# Swapping side chains on a minibinder against a DUF1353 protein

The target is a DUF1353 domain-containing protein from Cytophagales: MDQQERIVYLSAWQADLGSALFISLTDSFYCLPVVIDSRLEKPDQMAVLQDVLVELADHKLLLIPANFVTDCHSTPPWSQSTLPAYDNLTNLAAVAHDRLYMEWEEFANLYEDLKALGEIAARAYADGVYYELMERFKPGSFRNKLYYAAVRLFGWRNWRKFRKQPETG

The starting design is an 84-residue minibinder: MSKHDLLFISILNDAIEGAKRSSGEEQEAGLKFLAHGLKVLEERNANAGDPEYALTEAEEEVLKSLIRFFTEGGLIELYYRFTQ

Co-folded model of the target and the binder:
């Protein structure tokens, strides 16, 4: 992404939304405002209440917009006693991962190096962000490794599902 | 091999070592996770004639590590129990 496109994107976002929650590389904790709303389609879902802008280790900025719906960690049912869907310290990583899986193109189009990635490399980047954020807020946890391994081993069908959704407008 | 491939291999090796060091319910959960990982990779490898199922070089290395872990650890019966 060239500098002008990035500037236009950030400026328009700031003008429309006011302040957003910013989570920087140096933060050691976060507050992720969410709601459990009985009108959501599935009982294990929540919605992000406020725009969240996450600074990644490569200094890219990932926007998770208000009203983004997620079920946090996407773990196989047989693993949920050890790899729960919700974990206070790593929920942000799970939400960011879901955001990247669901709306990869919206994020990647802001950055020239990401636009150039094939699907395998793009998913690898998204899975890398997942691990990076888990390690930022829960460093050294063995569970982080298992969450990461799970998406690397089991996430490819889910990734492809979101790539094959034709847009009807 | 990309940096993401190297990270994947490293994380899986760490998960194997973590399962060895843990005990009780935590160890059982780690072993069950690894068994399902082996099952998925083996099933994809068996269907590699379809490019959708083909393993990357990193996935092949992880598959070999998991096979070694379950065979050399005497865990084959446990693998079948966990993966039915």
């Amino acid at each position: 992404m060239d500098q002008q496109e990035r500037i236009v994107y950030l400026s328009a976002w700031q003008a429309d939304l006011g302040s957003a929650l910013f989570i920087s590389l140096t933060d050691s904790f976060y507050c992720l405002p969410v709601v459990i709303d009985s009108r959501l389609e599935k009982p294990d879902q929540m919605a992000v209440l406020q725009d969240v802008l996450v600074e990644l280790a490569d200094h890219k900025l990932l926007l998770i917009p208000a009203n983004f719906v997620t079920d946090c960690h996407s773990t196989p049912p047989w693993s949920q006693s050890t790899l729960p869907a919700y974990d206070n310290l790593t929920n942000l990583a799970a939400v960011a991962h879901d955001r990247l899986y669901m709306e990869w193109e919206e994020f990647a189009n802001l950055y020239e190096d990401l636009k150039a990635l094939g699907e395998i490399a793009a998913r690898a980047y998204a899975d890398g962000v997942y691990y990076e954020l888990m390690e930022r807020f829960k460093p050294g946890s063995f569970r982080n490794k298992l969450y990461y391994a799970a998406v690397r081993l089991f996430g490819w069908r889910n990734w492809r599902k979101f790539r094959k959704q034709p847009e009807t407008g | 091999m990309s940096k993401h491939d190297l990270l994947f291999i490293s994380i899986l090796n760490d998960a194997i070592e973590g399962a060895k060091r843990s005990s009780g319910e935590e160890q059982e959960a780690g072993l069950k996770f690894l068994a399902h990982g082996l099952k998925v990779l083996e099933e994809r490898n068996a269907n590699a004639g379809d490019p959708e199922y083909a393993l990357t070089e990193a996935e092949e290395e992880v598959l070999k590590s998991l096979i070694r872990f379950f065979t050399e650890g005497g865990l084959i019966e446990l693998y079948y129990r966990f993966t039915q």

The site is mostly helical. Target residues L146, A149, A150, L153 and F154 form a hydrophobic middle, with W78 alongside. Around it the target presents aromatics (Y131, F142, Y148, W156) and positive charges (R123, K145, R152, R160).

All structures and binding outcomes here are computed, not measured. Each design is compared with its parent, the best design up to that point.

## L12W and K32V

Binder L12, in helix 1, grazes target A149, while K32, in helix 2, lies against target W78. The binder with both swaps is a far weaker predicted hit than the parent. It has no reliable placement on the target, so there are no new contacts to read. Tryptophan may be too bulky, but either swap could be responsible.

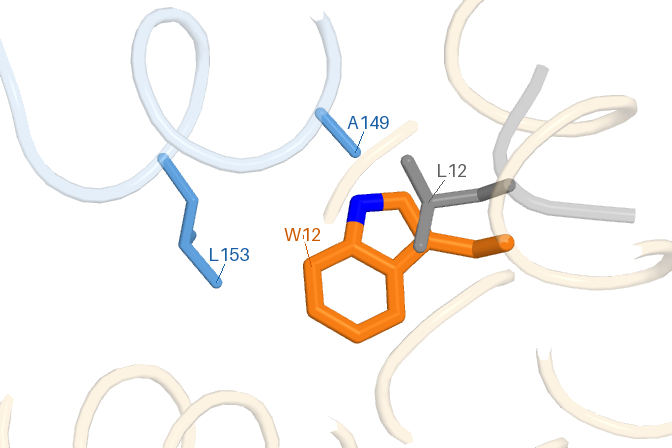
L12W is shown near target A149 and L153, with the old side chain gray, the new one orange and target residues blue. Here and below, any dashes link polar atoms that lie close in one sampled model; some don't hold up in repeat predictions, and the text doesn't count them.

## L7Q and F8I

In helix 1, L7 rests on target Y131 and Y148, and F8 on target R152 and L153. For this pair, predicted binding is far lower. The binder's position becomes uncertain, plausibly because a polar glutamine and a smaller isoleucine together remove too much hydrophobic surface.

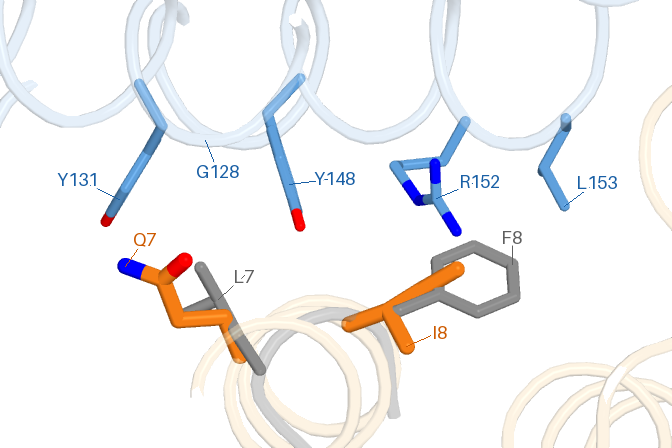
L7Q and F8I are shown with target Y131, Y148, R152 and L153.

## H4D and F8K

Binder H4 contacts target A124, one turn from where F8 meets target R152 and L153. When these swaps are modeled, the complex is greatly destabilized, and no dependable arrangement emerges. Lysine would bring a positive charge toward target R152, a possible cause, though H4D may contribute too.

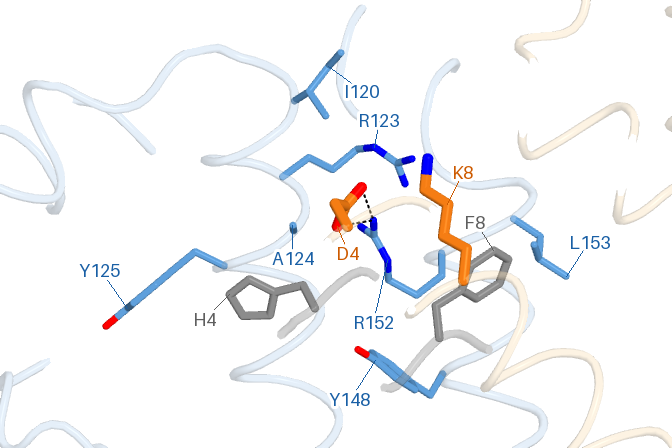
H4D and F8K are shown with target R123, A124, R152 and L153.

## G18F and G37K

G18 in helix 1 has no lasting target contact, and G37 in helix 2 just reaches target L153 and F154. Placed in the parent, the swaps seem highly unfavorable to predicted binding. The binder cannot be placed with confidence. Glycine 37 probably lets helix 2 approach closely, leaving little room for a long, charged side chain.

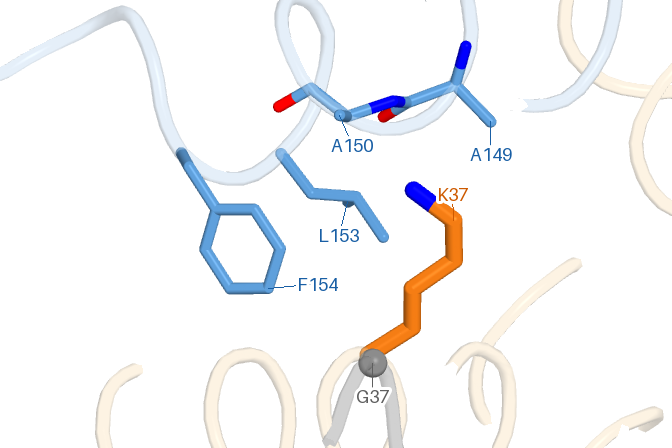
G37K is shown with target A149, A150, L153 and F154.

## D14Y and K32W

D14 in helix 1 brushes target K145, and binder K32 leans on target W78. This design is a weaker predicted hit than the parent. Y14 now lies against target F142 and K145, but W32 hardly reaches target W78. The flexible lysine stem may fit that ring better than a rigid indole does.

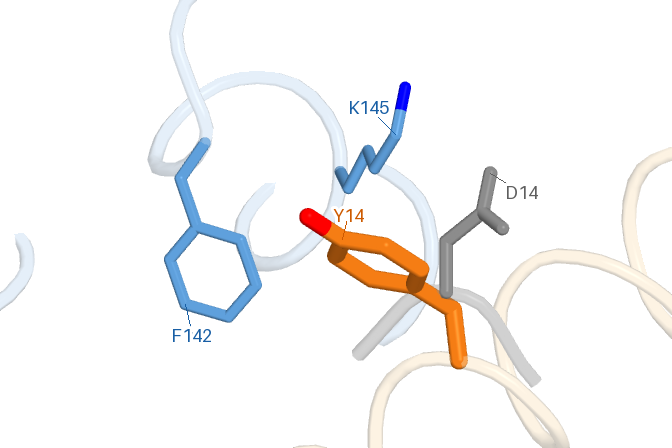
D14Y is shown with target F142 and K145.

## L12F and G37Y

Both old residues make only light contact, L12 with target A149 and G37 with target L153 and F154. For these swaps, computed binding is far lower.

F12 meets target A149 and L153, while Y37 covers the hydrophobic middle and hydrogen-bonds to the target backbone at L146 and A150. However, binder F33 loses target A149, A150 and L153 and shifts to target S79 and T82. The new rings apparently displace one that was already well seated, so added contacts can come at a net cost.

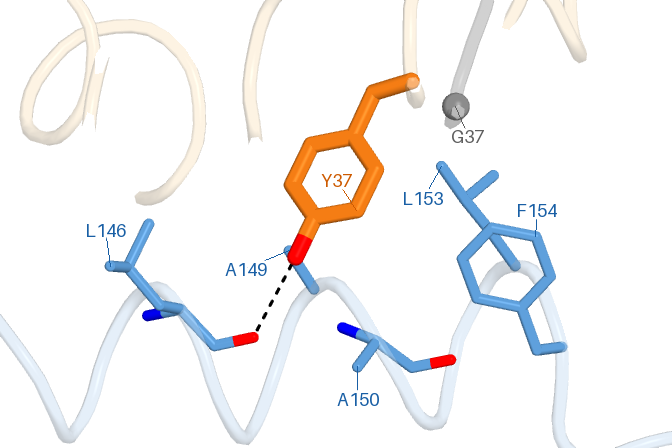
G37Y is shown with target L146, A149, A150, L153 and F154.

## I11Y and L41F

I11 in helix 1 sits against target K145 and Y148, and L41 in helix 2 against target L153. The modeled complex is strongly destabilized. Y11 keeps target Y148 and trades K145 for Y131, while F41 stays on target L153. These modest changes do not explain so large a drop, although crowding is possible.

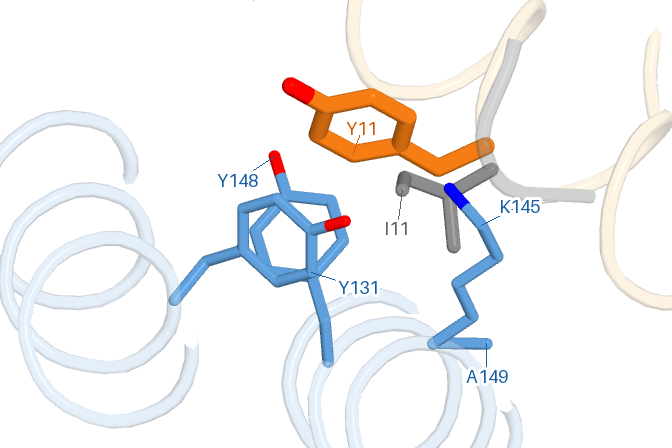
I11Y is shown with target Y131, K145, Y148 and A149.

## L7F and L12Y

Binder L7 contacts target Y131 and Y148, and L12 skims target A149. In the parent, this pair appears very unfavorable to predicted binding. F7 keeps both tyrosines and Y12 makes only glancing contact, but binder F33 loses target W78, L153 and F154. Extra bulk on helix 1 seems to unseat helix 2.

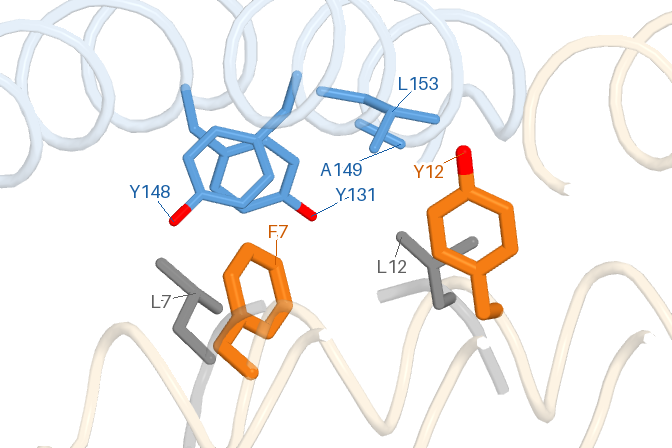
L7F and L12Y are shown with target Y131, Y148, A149 and L153.

## E52F and K64R

E52, in a binder loop, forms a salt bridge with target R160, while K64 in helix 3 has no consistent target contact. The binder with both swaps is a stronger predicted hit and becomes the parent.

F52 gives up the salt bridge but lies against target W156 and R160, and both indole and arginine are good partners for an aromatic ring. R64 stays off the interface, making E52F the likelier contributor, although this design does not separate them.

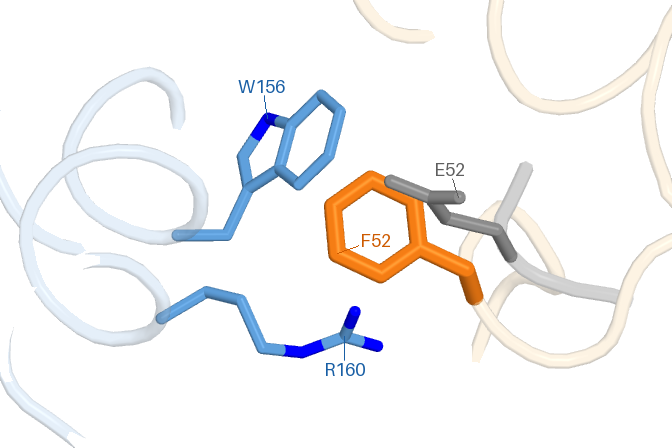
E52F is shown with target W156 and R160.

## D5E and H36Y

D5 in helix 1 lightly touches target R152, and H36 in helix 2 rests on target W78 and F154. For this pair, predicted binding is lower. Y36 keeps both partners, E5 has no stable contact, and binder R44 ends up near target R123. Repulsion between those arginines may be part of the cost.

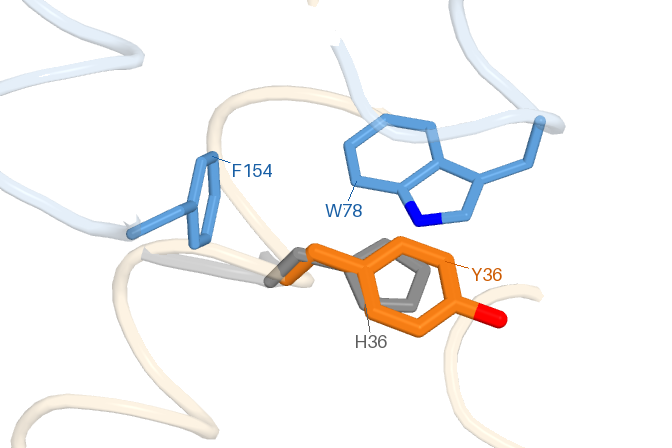
H36Y is shown with target W78 and F154.

## L7W and D14Q

Binder L7 sits on target Y131 and Y148, and in this parent D14 forms a salt bridge with target K145. When the swaps are modeled, the complex is destabilized. W7 retains the tyrosines, Q14 touches target K145 without the charge pairing, and binder R44 again approaches target R123. Either bulk or electrostatics could account for the loss.

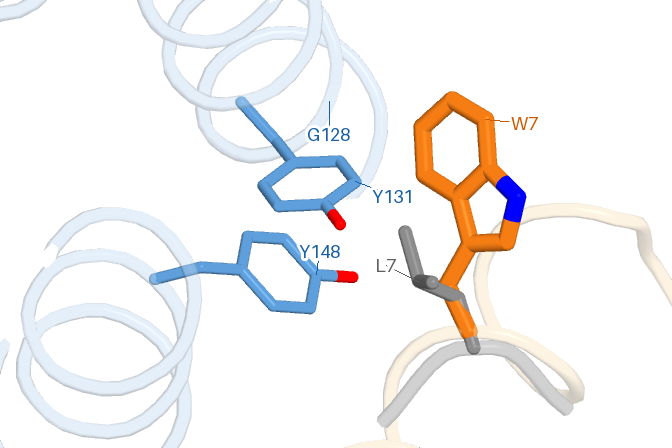
L7W is shown with target G128, Y131 and Y148.

## I11W and H36W

Binder I11 nestles among target Y131, K145 and Y148, while H36 meets target W78 and F154. The two tryptophans look highly unfavorable to predicted binding. No trustworthy bound arrangement results, suggesting that at least one position lacks room for so large a ring.

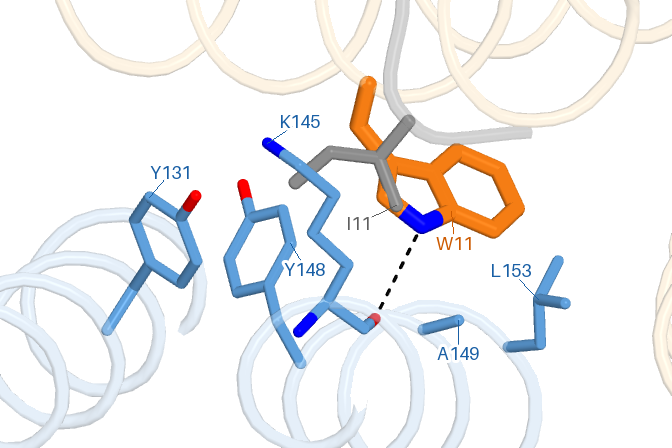
I11W is shown with target Y131, K145, Y148, A149 and L153.

## V40M and R44H

In helix 2, V40 contacts target F154 and R44 contacts target W156. This design is a far weaker predicted hit than the parent. M40 reaches both target rings and H44 still meets W156, so the contacts leave the drop unexplained.

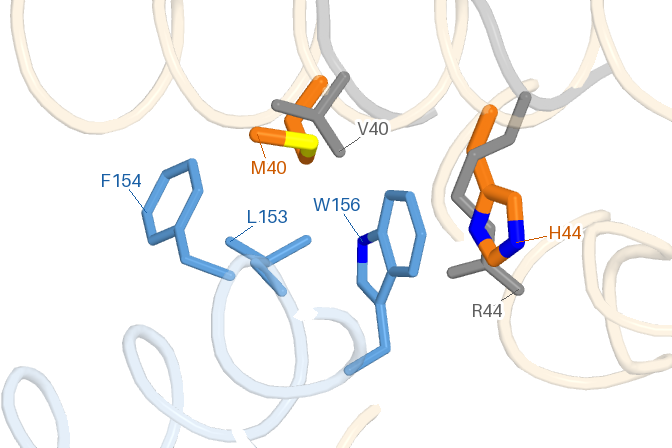
V40M and R44H are shown with target L153, F154 and W156.

## L12I and G30L

In this parent L12 rests on target A149, and G30 in helix 2 has no regular target partner. For these swaps, predicted binding is far higher, and both are carried forward.

I12 now contacts target L153, and L30 reaches target F142 and L146. Leucine plausibly fills unused space over hydrophobic surface, while isoleucine changes shape without adding volume. Neither swap is tested alone, so the credit belongs to the pair.

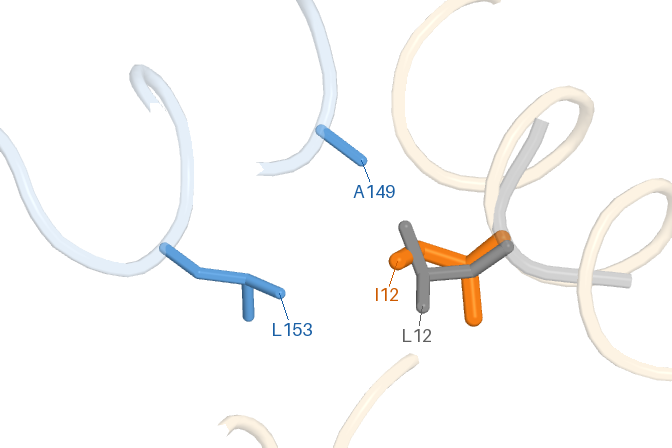
L12I is shown with target A149 and L153.

## V40W and T56F

Binder V40 touches target F154, and loop residue T56 touches target I120. The modeled complex is essentially unaffected, and the parent stays. Both contacts persist, and W40 adds a hydrogen bond to the backbone of target L153, while binder R44 loses target W156. Gain and loss may cancel. Since tryptophan is accommodated, size at position 40 is unlikely to explain the V40M and R44H result.

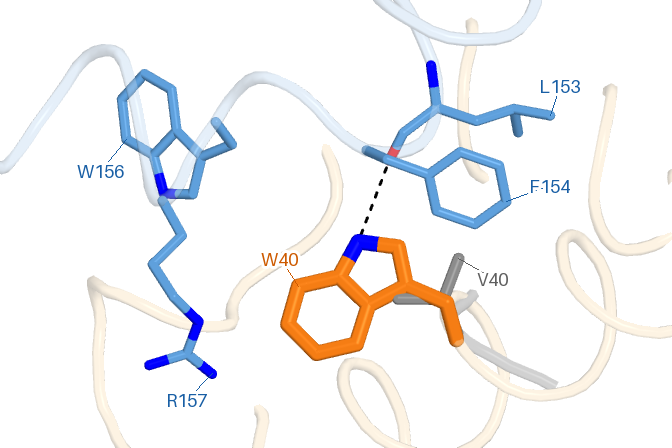
V40W is shown with target L153, F154, W156 and R157.

## F52E and G73N

Binder F52 lies against target W156 and R160, and G73 in helix 3 is off the interface. The swaps seem inconsequential for predicted binding, and neither is kept. E52 touches target R160 but not W156, and N73 finds no partner. This tempers the earlier reading of E52F, because the ring appears dispensable in this background.

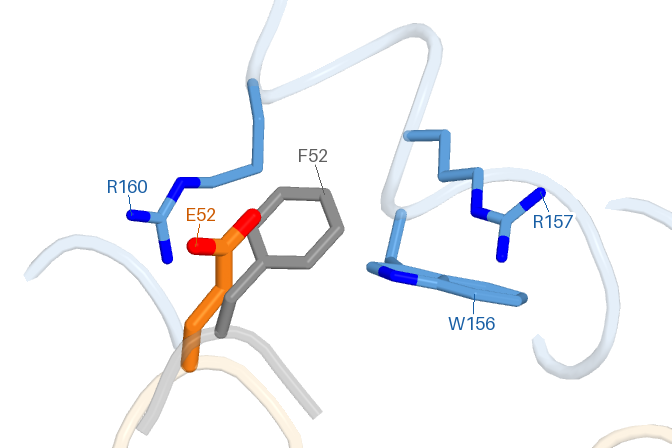
F52E is shown with target W156, R157 and R160.

## L6K and D14A

L6 in helix 1 makes no sustained target contact, while D14 forms a salt bridge with target K145. This design is a comparable predicted hit to the parent, which is retained. K6 contacts nothing on the target, A14 only grazes target F142, and binder L30 loses that same ring. The salt bridge looks optional, hinting that the earlier D14Y and D14Q designs may have suffered from their accompanying swaps.

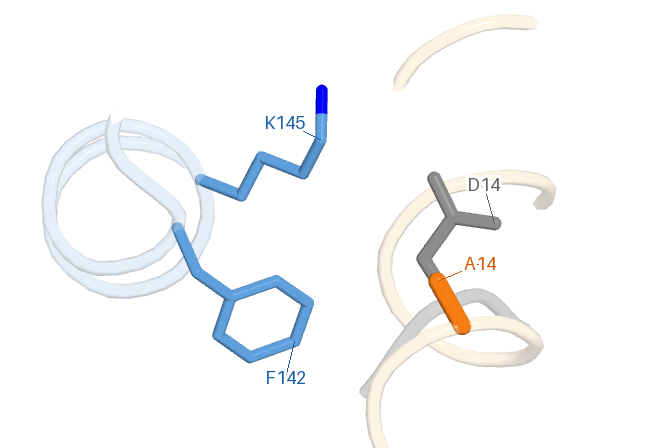
D14A is shown with target F142 and K145.

## L12I, G30L, E52F and K64R together

The best design carries these four swaps and ranks far above the start in predicted binding, with a confidently modeled interface: MSKHDLLFISIINDAIEGAKRSSGEEQEALLKFLAHGLKVLEERNANAGDPFYALTEAEEEVLRSLIRFFTEGGLIELYYRFTQ

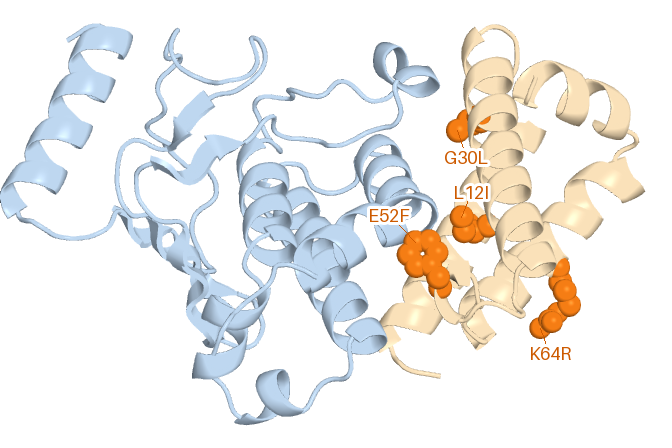
The whole final complex is shown with the target pale blue, the binder pale orange and side chains that differ from the start as orange spheres.

## What this target wants from a binder

The predictions favor two helices fitted closely over the hydrophobic middle. On helix 1, that means medium aliphatic residues at 7 and 11 against target Y131 and Y148, with F8 and I12 on target L153. On helix 2, F33 spans target W78 and the central patch, L30 covers target F142 and L146, and H36, V40 and L41 line target F154 or L153.

At the rim, binder R44, F52 and Y53 gather around target W156, and binder D5, D14 and E59 pair with target R152, K145 and R123, respectively. Positions 14, 52 and 56 appear to tolerate some change, as does 40.

The predictions disfavor aromatics at binder positions 7, 11 and 12, large side chains at 37, bigger rings at 36 and replacement of F8. They also caution against bringing binder R44 toward target R123. All of this comes from paired swaps, so repeated trends deserve the most weight. Overall, they favor adding hydrophobic contact where there is room while leaving F33 seated.